Designing an antibody Fv against a histidine kinase

A glutamate near the target's C-terminus stands out in this site, placing a negative charge on a strand beside a patch of leucines and methionines. The target is a histidine kinase from Oscillospiraceae, possibly just one domain of it.

Target: MDTAIKDGDFQTNGSGLPVRISGAQELLQRVMFRLTVKKGSFFYDQQLGSRLYTLKGSYGNREALSETAMQMVREALKPMAEVTPLGVRAGMTGPDQLSLTVSLLADRKQMELEVLI

Starting design: VH: EVQLQESGPSLVKPSQTLSLTCSVTGDSIILSSNSWIRKFPGNKLEYMGYIGSLGSTSYHPSLKSRISITRDTSKNQYYLQLNSVTTEDTATYYCARLTEEYWGQGTSVTVSS VL: DIVLTQSPATLSVTPGDSVSLSCRASQSVLNELHWYQQKSHESPRLLIKYATQSSSGIPSRFSGSGSGTDFTLSINSVETEDFGMYFCQQNLFRPHTFGGGTKLEIK

Folding the sequences together gives this model.
Amino acid sequence: MDTAIKDGDFQTNGSGLPVRISGAQELLQRVMFRLTVKKGSFFYDQQLGSRLYTLKGSYGNREALSETAMQMVREALKPMAEVTPLGVRAGMTGPDQLSLTVSLLADRKQMELEVLI
Amino acid sequence: EVQLQESGPSLVKPSQTLSLTCSVTGDSIILSSNSWIRKFPGNKLEYMGYIGSLGSTSYHPSLKSRISITRDTSKNQYYLQLNSVTTEDTATYYCARLTEEYWGQGTSVTVSS
Amino acid sequence: DIVLTQSPATLSVTPGDSVSLSCRASQSVLNELHWYQQKSHESPRLLIKYATQSSSGIPSRFSGSGSGTDFTLSINSVETEDFGMYFCQQNLFRPHTFGGGTKLEIK
């Protein structure tokens, strides 16, 4: 995961100074990993991952889908002190696929991540 | 102060490829999902697809065979390509964030021989 | 695809009137229903998110209600700057879909 940042690059801002953006991509990749791994499936750390997979195929309380997903996101990302989850929009791409738009705050910047479960 | 601005041709001939650019200022495109939406004559809006913060794409099923959304992070731009256009692709095209809180001004594209 | 049916298609009113715009979904979208305003020659503007929550900077005369399949956008005391198109949008199911719009025009 952390070796997957191959395109580490810089962009200039309006002042002409380089801005490191590869750190943000690396952070989002780490968040993606924590949200997509099933909690309890990684043998070196059984608390790693999320329970989001349990939301697939069963929507008994659809009014709370985004709220329930948000609780699971907060649980999964709790070990990442550098990240604050701001919100989750949960959607459906099919009867057995959950999509999430996750908003988060890191280093005073608001970020957004699309996750498929 | 995030701003999005569409650019590209206003006239494209049938069977050609429509290519549009969204230029983004005020924030990096790798921090969010970036989408394309179009408005047909008669005020019908269609969500065409997006490119996510990590580069994955999602497209409207009716367009999947001929749409491509790509990006150039060094230019802070993302792009729409729509192949094999017909007069039914005549519309105003908008770039927008996936949460739809930031929209470009729109660019009018006519497909005509 | 989830079909969003907006009614009426056109609503003619005098400034100062209070109005309600309807959006009905073909199946439940929970509270994942959002309202946009588009004035002539402008980009759409998000008014109401999650059926009932005002977007930042939106005048208090705009309010939303409903859940499931039936949703309402209310405008209390329409002002001249409010004339234009209003769209509902759902993003619970993909593809994300928009309603056909309601045109709010001066009587």

All structures and binding effects here are computed, and none is measured. Binder residues are marked VH or VL and numbered sequentially along each chain; unmarked residues belong to the target. Each variant is built from, and compared with, the best design so far, called the incumbent.

1. What does VH Gly52 to Asn do in CDR-H2? Result: The variant is predicted to bind more tightly and becomes the incumbent. Glycine makes no steady contact, whereas asparagine lies against Glu114 and hydrogen-bonds to it, a natural pairing of amide and carboxylate. The pose also shifts, with VL Glu32 replacing VH Glu100 as the salt-bridge partner of Arg89, so the new hydrogen bond may be only part of the explanation.

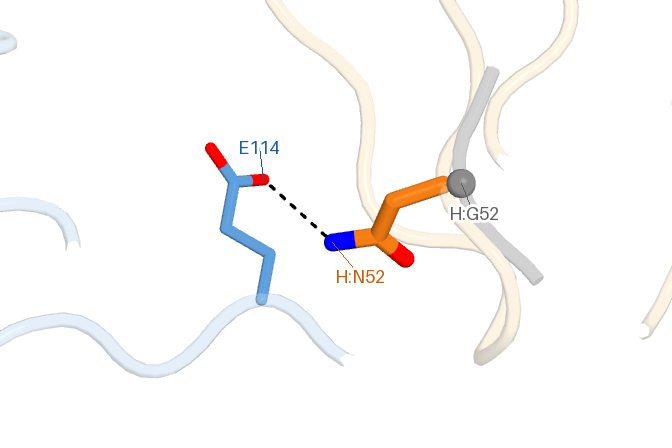
VH Gly52 to Asn beside Glu114, with the old side chain gray, the new one orange and target residues blue. Here and below, any dashes link polar atoms that lie close in one sampled model; some don't hold up in repeat predictions, and the text doesn't count them.

2. How do VH Ser58 to His and VL Leu30 to Asp fare together? Result: The modelled interaction gets stronger, and both mutations are kept. In CDR-L1, leucine only rests against the helical Arg62; aspartate keeps that contact and adds a salt bridge. Neither residue at VH 58 has a steady contact in this comparison. Charge pairing is a plausible cause, but the mutations are not tested separately.

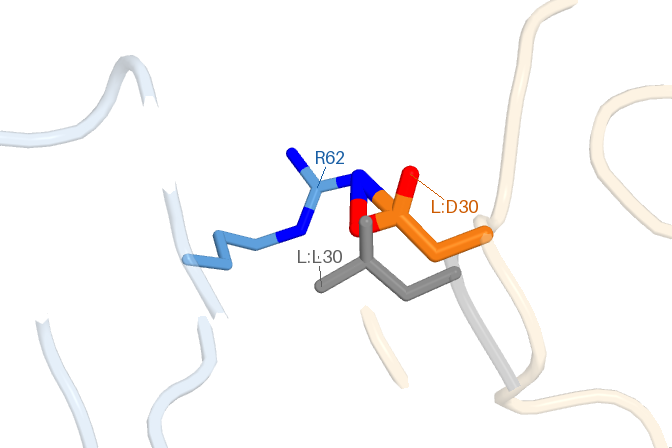
VL Leu30 to Asp beside Arg62.

3. What follows from VH Ser32 to Thr in CDR-H1? Result: Predicted affinity is essentially unchanged, and the incumbent stays. Both side chains touch Glu112, and threonine adds a hydrogen bond to it. That bond may bring little because an exposed carboxylate is already well served by water.

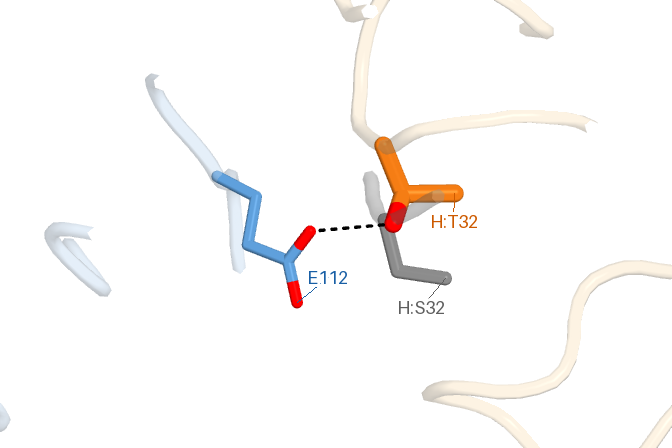
VH Ser32 to Thr beside Glu112.

4. What happens with VH Ser33 to Val and VL Asn91 to Gln? Result: The pair is expected to reduce affinity greatly and is discarded. Serine and valine both merely graze Glu112, while glutamine gives up asparagine's faint contact with Arg89. VH Ser32 also loses touch with Glu112. These small changes do not explain so large a drop.

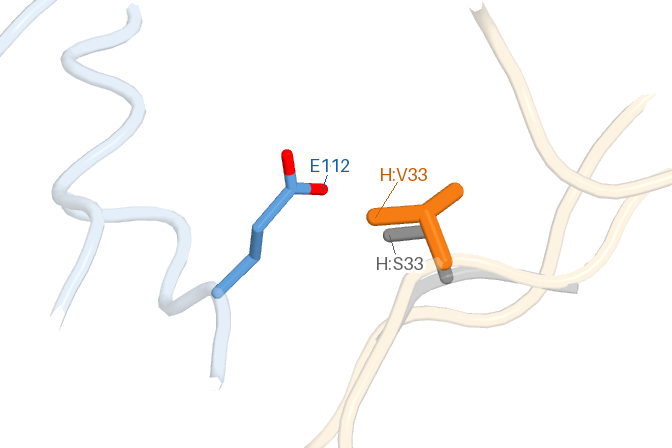
VH Ser33 to Val near Glu112, with the old binder laid onto the new pose.

5. How does CDR-H2 respond to VH Ser53 to Trp with VH Leu54 to Val? Result: The variant is far inferior by the score and is dropped. Originally, the serine hydrogen-bonds to the Glu112 backbone, and the leucine sits against Leu28, Gln29, Met32 and Leu113. Tryptophan takes over that largely nonpolar patch, leaving valine without a steady partner. The pose shifts, breaking the VL Asp30 salt bridge and the backbone hydrogen bond from VL Arg94 to Met92, which suggests that the bulky ring disturbs the wider fit.

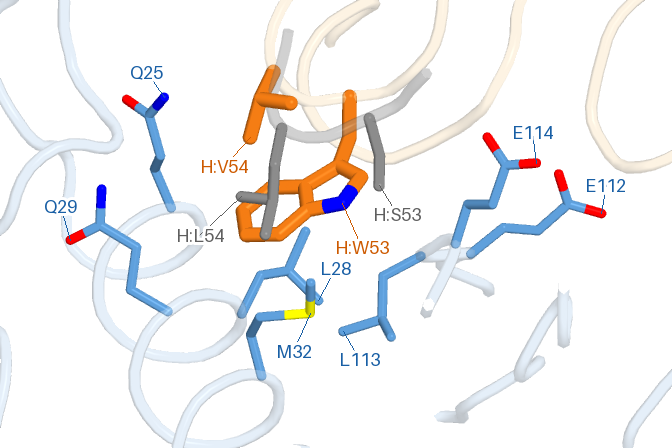
VH Ser53 to Trp and VH Leu54 to Val among Leu28, Gln29, Met32, Glu112 and Leu113.

6. What is the effect of VL Leu33 to Phe and VL Leu92 to Phe? Result: They are expected to enhance affinity, giving a new incumbent. VL 33 has no steady target contact either way. At VL 92, in CDR-L3, phenylalanine retains leucine's contact with Arg62 and backbone hydrogen bond with Met92, while spreading over Ala90, Gly91 and Met92. A flat ring plausibly suits the strand surface left open by alanine and glycine, although VL Phe33 could contribute indirectly.

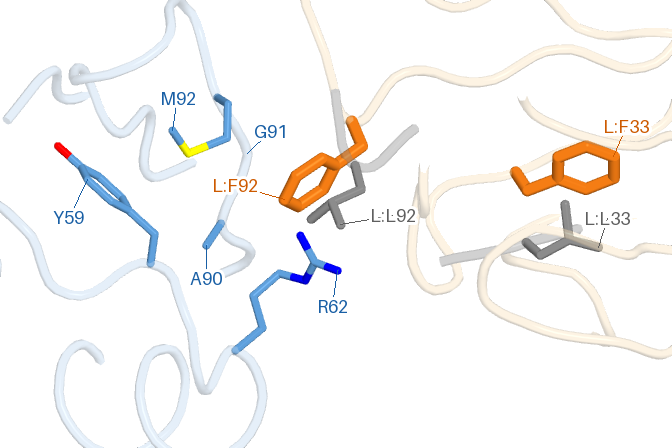
VL Leu92 to Phe and VL Leu33 to Phe, with Arg62, Ala90, Gly91 and Met92.

7. What comes of VH Tyr50 to Leu and VL Tyr50 to Lys? Result: The modelled interaction gets weaker, so both tyrosines stay. The VH tyrosine touches and hydrogen-bonds to Glu114, and leucine does neither. In CDR-L2, the VL tyrosine lies against Arg89, whereas lysine only brushes Ser66, Val88 and Arg89. Its positive charge may be unwelcome there, and the salt bridge from VL Glu32 to Arg89 also disappears.

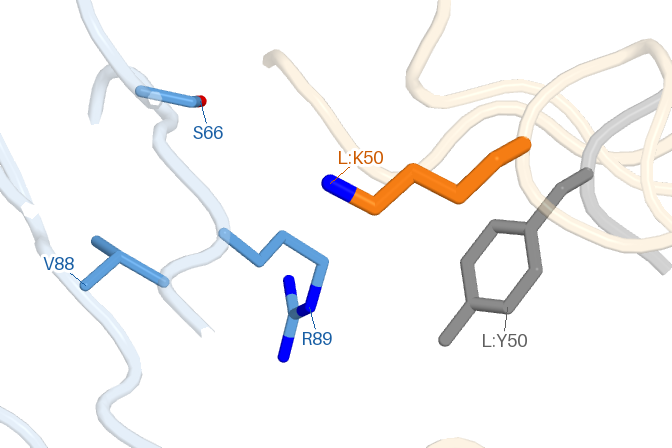
VL Tyr50 to Lys near Ser66, Val88 and Arg89.

8. How does VH Ser28 to Asn with VL Phe92 to Asn compare? Result: This variant is predicted to bind more weakly and is set aside. VL Asn92 keeps the backbone bond to Met92 and hydrogen-bonds to Arg62, but gives up the ring's broad coverage, probably a poor trade. VH Asn28 loses serine's slight contacts with Leu17, Val19 and Ile21, and VH Ile30 leaves Ile21, so CDR-H1 may share the cost.

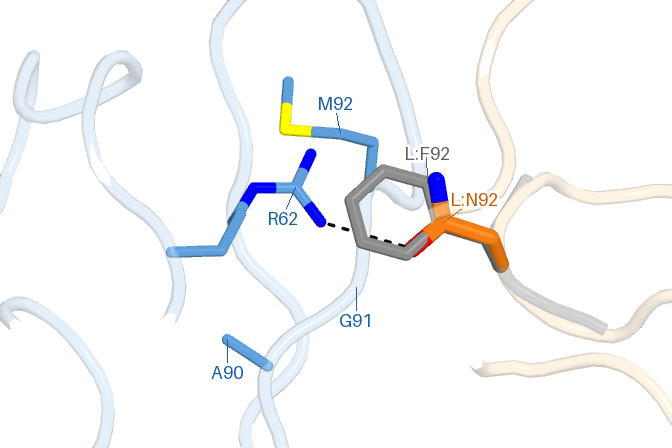
VL Phe92 to Asn beside Arg62, Ala90, Gly91 and Met92.

9. What about VL Asn31 to Lys and VL Arg94 to Val? Result: The score is about level, and the incumbent remains. VL 31 has no steady contact before or after. In CDR-L3, valine loses arginine's salt bridge with Glu114 and hydrogen bond to Ser99, but keeps the Thr93 contact and the backbone bond to Met92. VH His58 now meets Thr93 and Leu116, perhaps compensating.

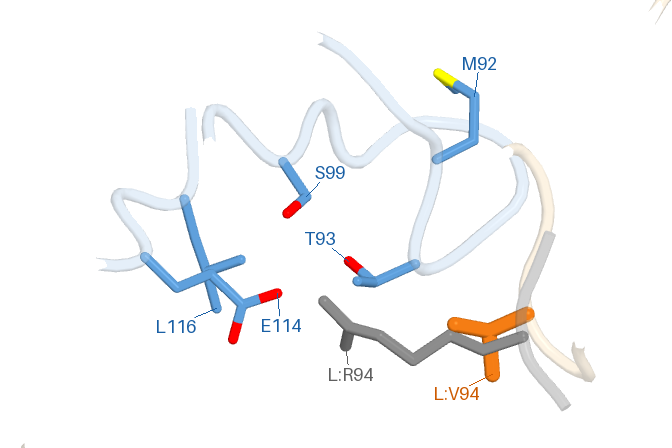
VL Arg94 to Val with Met92, Thr93, Ser99, Glu114 and Leu116.

10. Where do VH Ser33 to Lys and VH Ser53 to His lead? Result: Predicted binding is much weaker, and neither is adopted. Where serine only grazes Glu112, lysine forms a salt bridge with Glu114 and a hydrogen bond to Thr101. Histidine swaps the Glu112 backbone bond for one to the Glu114 backbone and reaches Leu28, Met32 and Leu113. However, the pose shifts, VH Leu54 leaves Leu28 and VH Ile30 leaves Ile21. The new contacts apparently cannot offset that displacement.

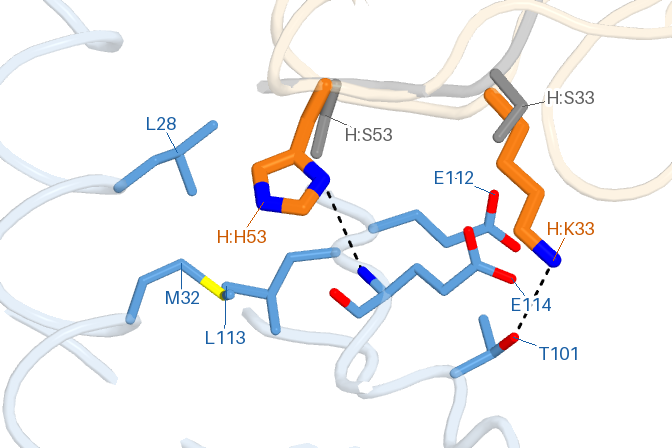
VH Ser53 to His and VH Ser33 to Lys among Leu28, Met32, Thr101, Glu112, Leu113 and Glu114.

11. What do VH Asp27 to Tyr and VL Phe92 to His do? Result: The modelled interaction gets far weaker, leaving the incumbent in place. Tyrosine loses aspartate's marginal contact with Leu17, and VH Ile30 again parts from Ile21. Histidine retains only the backbone bond to Met92. Its smaller, more polar ring seems a poor substitute over Ala90 and Gly91, though either mutation could drive the loss.

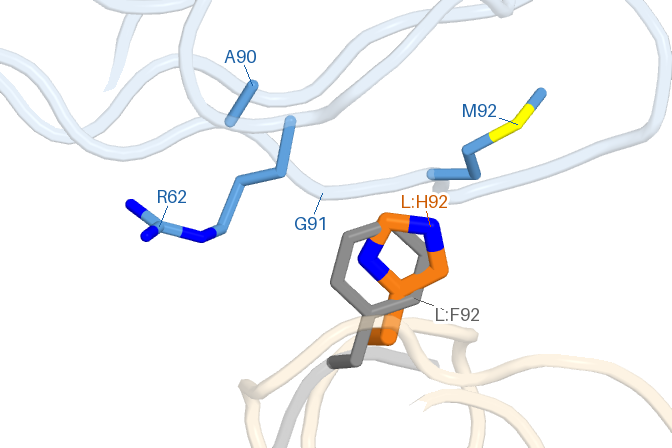
VL Phe92 to His beside Arg62, Ala90, Gly91 and Met92.

12. How do VH Leu31 to Trp and VL Asp30 to Gly perform? Result: The pair is inferior by the score and is not kept. Tryptophan preserves leucine's Met111 contact and backbone bond with Glu112, and additionally reaches Ala24 and Lys109, while VH Ile30 loses Gln25. Glycine gives up the Arg62 salt bridge and hardly contacts that residue. Uncovering Arg62 or crowding CDR-H1 could each be responsible.

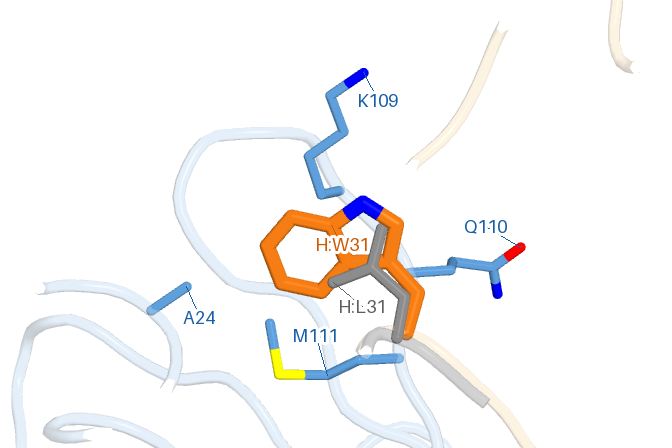
VH Leu31 to Trp among Ala24, Lys109, Gln110 and Met111.

13. What follows from VH Gly26 to Asp and VH Asn52 to Asp? Result: They are expected to reduce affinity, and the incumbent holds. VH 26 loses only a faint contact with Leu17. At VH 52, the hydrogen bond to Glu114 gives way to two negative charges close together. Repulsion is the likely explanation, though removing a flexible glycine may also matter.

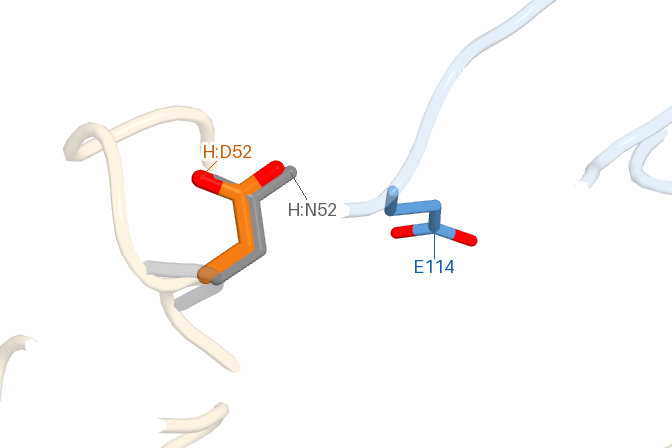
VH Asn52 to Asp beside Glu114.

14. What happens with VH Ser53 to Tyr and VL Glu32 to Tyr? Result: The variant is far inferior by the score and is rejected. The mutations remove the serine that bonds to the Glu112 backbone and the glutamate that pairs with Arg89. The complex cannot be modelled reliably, so the tyrosines' contacts are unknown.

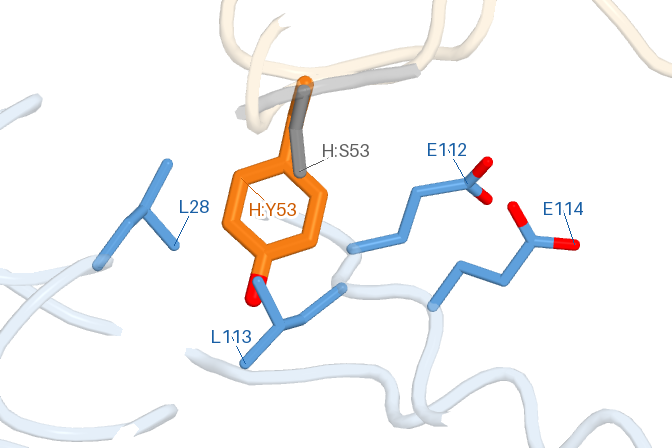
VH Ser53 to Tyr near Leu28, Glu112, Leu113 and Glu114, with the variant laid onto the earlier design's pose.

15. How do VL Asp30 to His and VL Arg94 to Leu compare? Result: Predicted affinity hardly moves, so the incumbent is retained. Histidine still lies against Arg62, without the salt bridge. Leucine keeps the Thr93 contact and Met92 backbone bond but loses Ser99 and Glu114. The pose shifts, and VH His58 again meets Thr93 and Leu116. Both salt bridges appear dispensable in this combination.

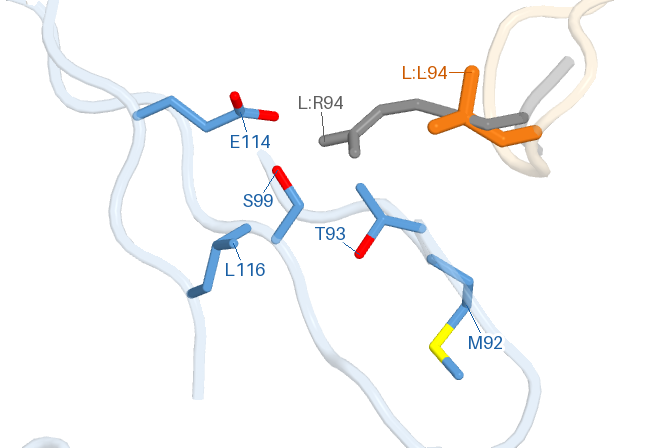
VL Arg94 to Leu with Met92, Thr93, Ser99, Glu114 and Leu116.

16. What does VH Ser53 to Glu do alone? Result: The variant is predicted to bind much more weakly and is discarded. Glutamate bonds to the backbone of Glu114 instead of Glu112 and presses against Leu28, Glu112 and Leu113. The pose shifts, pulling VH Leu54 from Leu28 and VH Ile30 from Ile21. Its charge may hurt, but since tryptophan, histidine and tyrosine also accompany large drops, limited room is the likelier common cause.

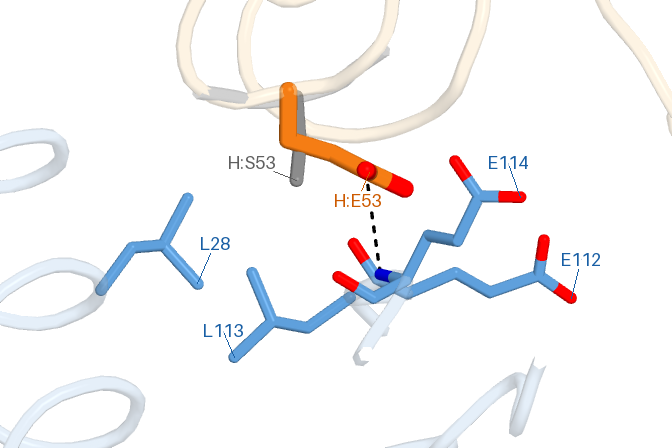
VH Ser53 to Glu among Leu28, Glu112, Leu113 and Glu114.

The best design overall is variant 6, which is far superior to the start by the score and has a confidently predicted interface. It carries VH Gly52 to Asn, VH Ser58 to His, VL Leu30 to Asp, VL Leu33 to Phe and VL Leu92 to Phe.

Final design: VH: EVQLQESGPSLVKPSQTLSLTCSVTGDSIILSSNSWIRKFPGNKLEYMGYINSLGSTHYHPSLKSRISITRDTSKNQYYLQLNSVTTEDTATYYCARLTEEYWGQGTSVTVSS VL: DIVLTQSPATLSVTPGDSVSLSCRASQSVDNEFHWYQQKSHESPRLLIKYATQSSSGIPSRFSGSGSGTDFTLSINSVETEDFGMYFCQQNFFRPHTFGGGTKLEIK

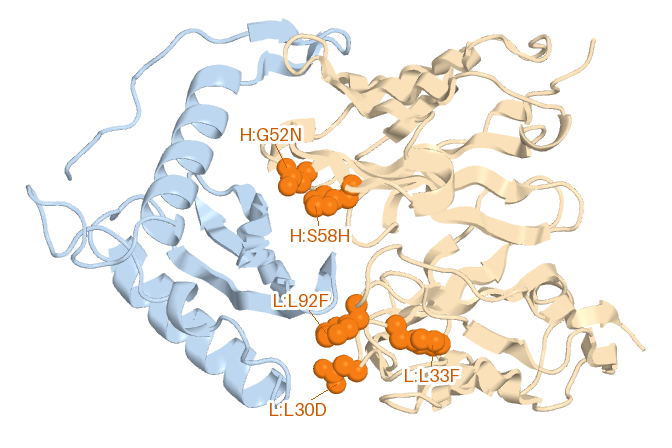
The whole final complex, with the target pale blue, the binder pale orange and side chains that differ from the start as orange spheres.

For this target, the predictions favor hydrogen-bond donors around Glu114, supplied in the final model by VH Tyr50, VH Asn52 and VH His58. They favor a small serine at VH 53 against the Glu112 backbone, with nonpolar VH Leu54 covering Leu28, Met32 and Leu113, and VH Ile30 against Ile21. VL 92 is best served by phenylalanine over Ala90 to Met92, while VL Glu32 and VL Tyr50 meet Arg89. VL 30 appears to want a side chain that reaches Arg62, not necessarily a charged one, and VL 94 tolerates arginine, valine or leucine with its backbone bond intact.

The predictions argue most clearly against enlarging VH 53. From paired mutations, they also caution against an acid at VH 52, polar residues at VL 92, replacing VH Ser33, and removing the tyrosines at VH 50 and VL 50.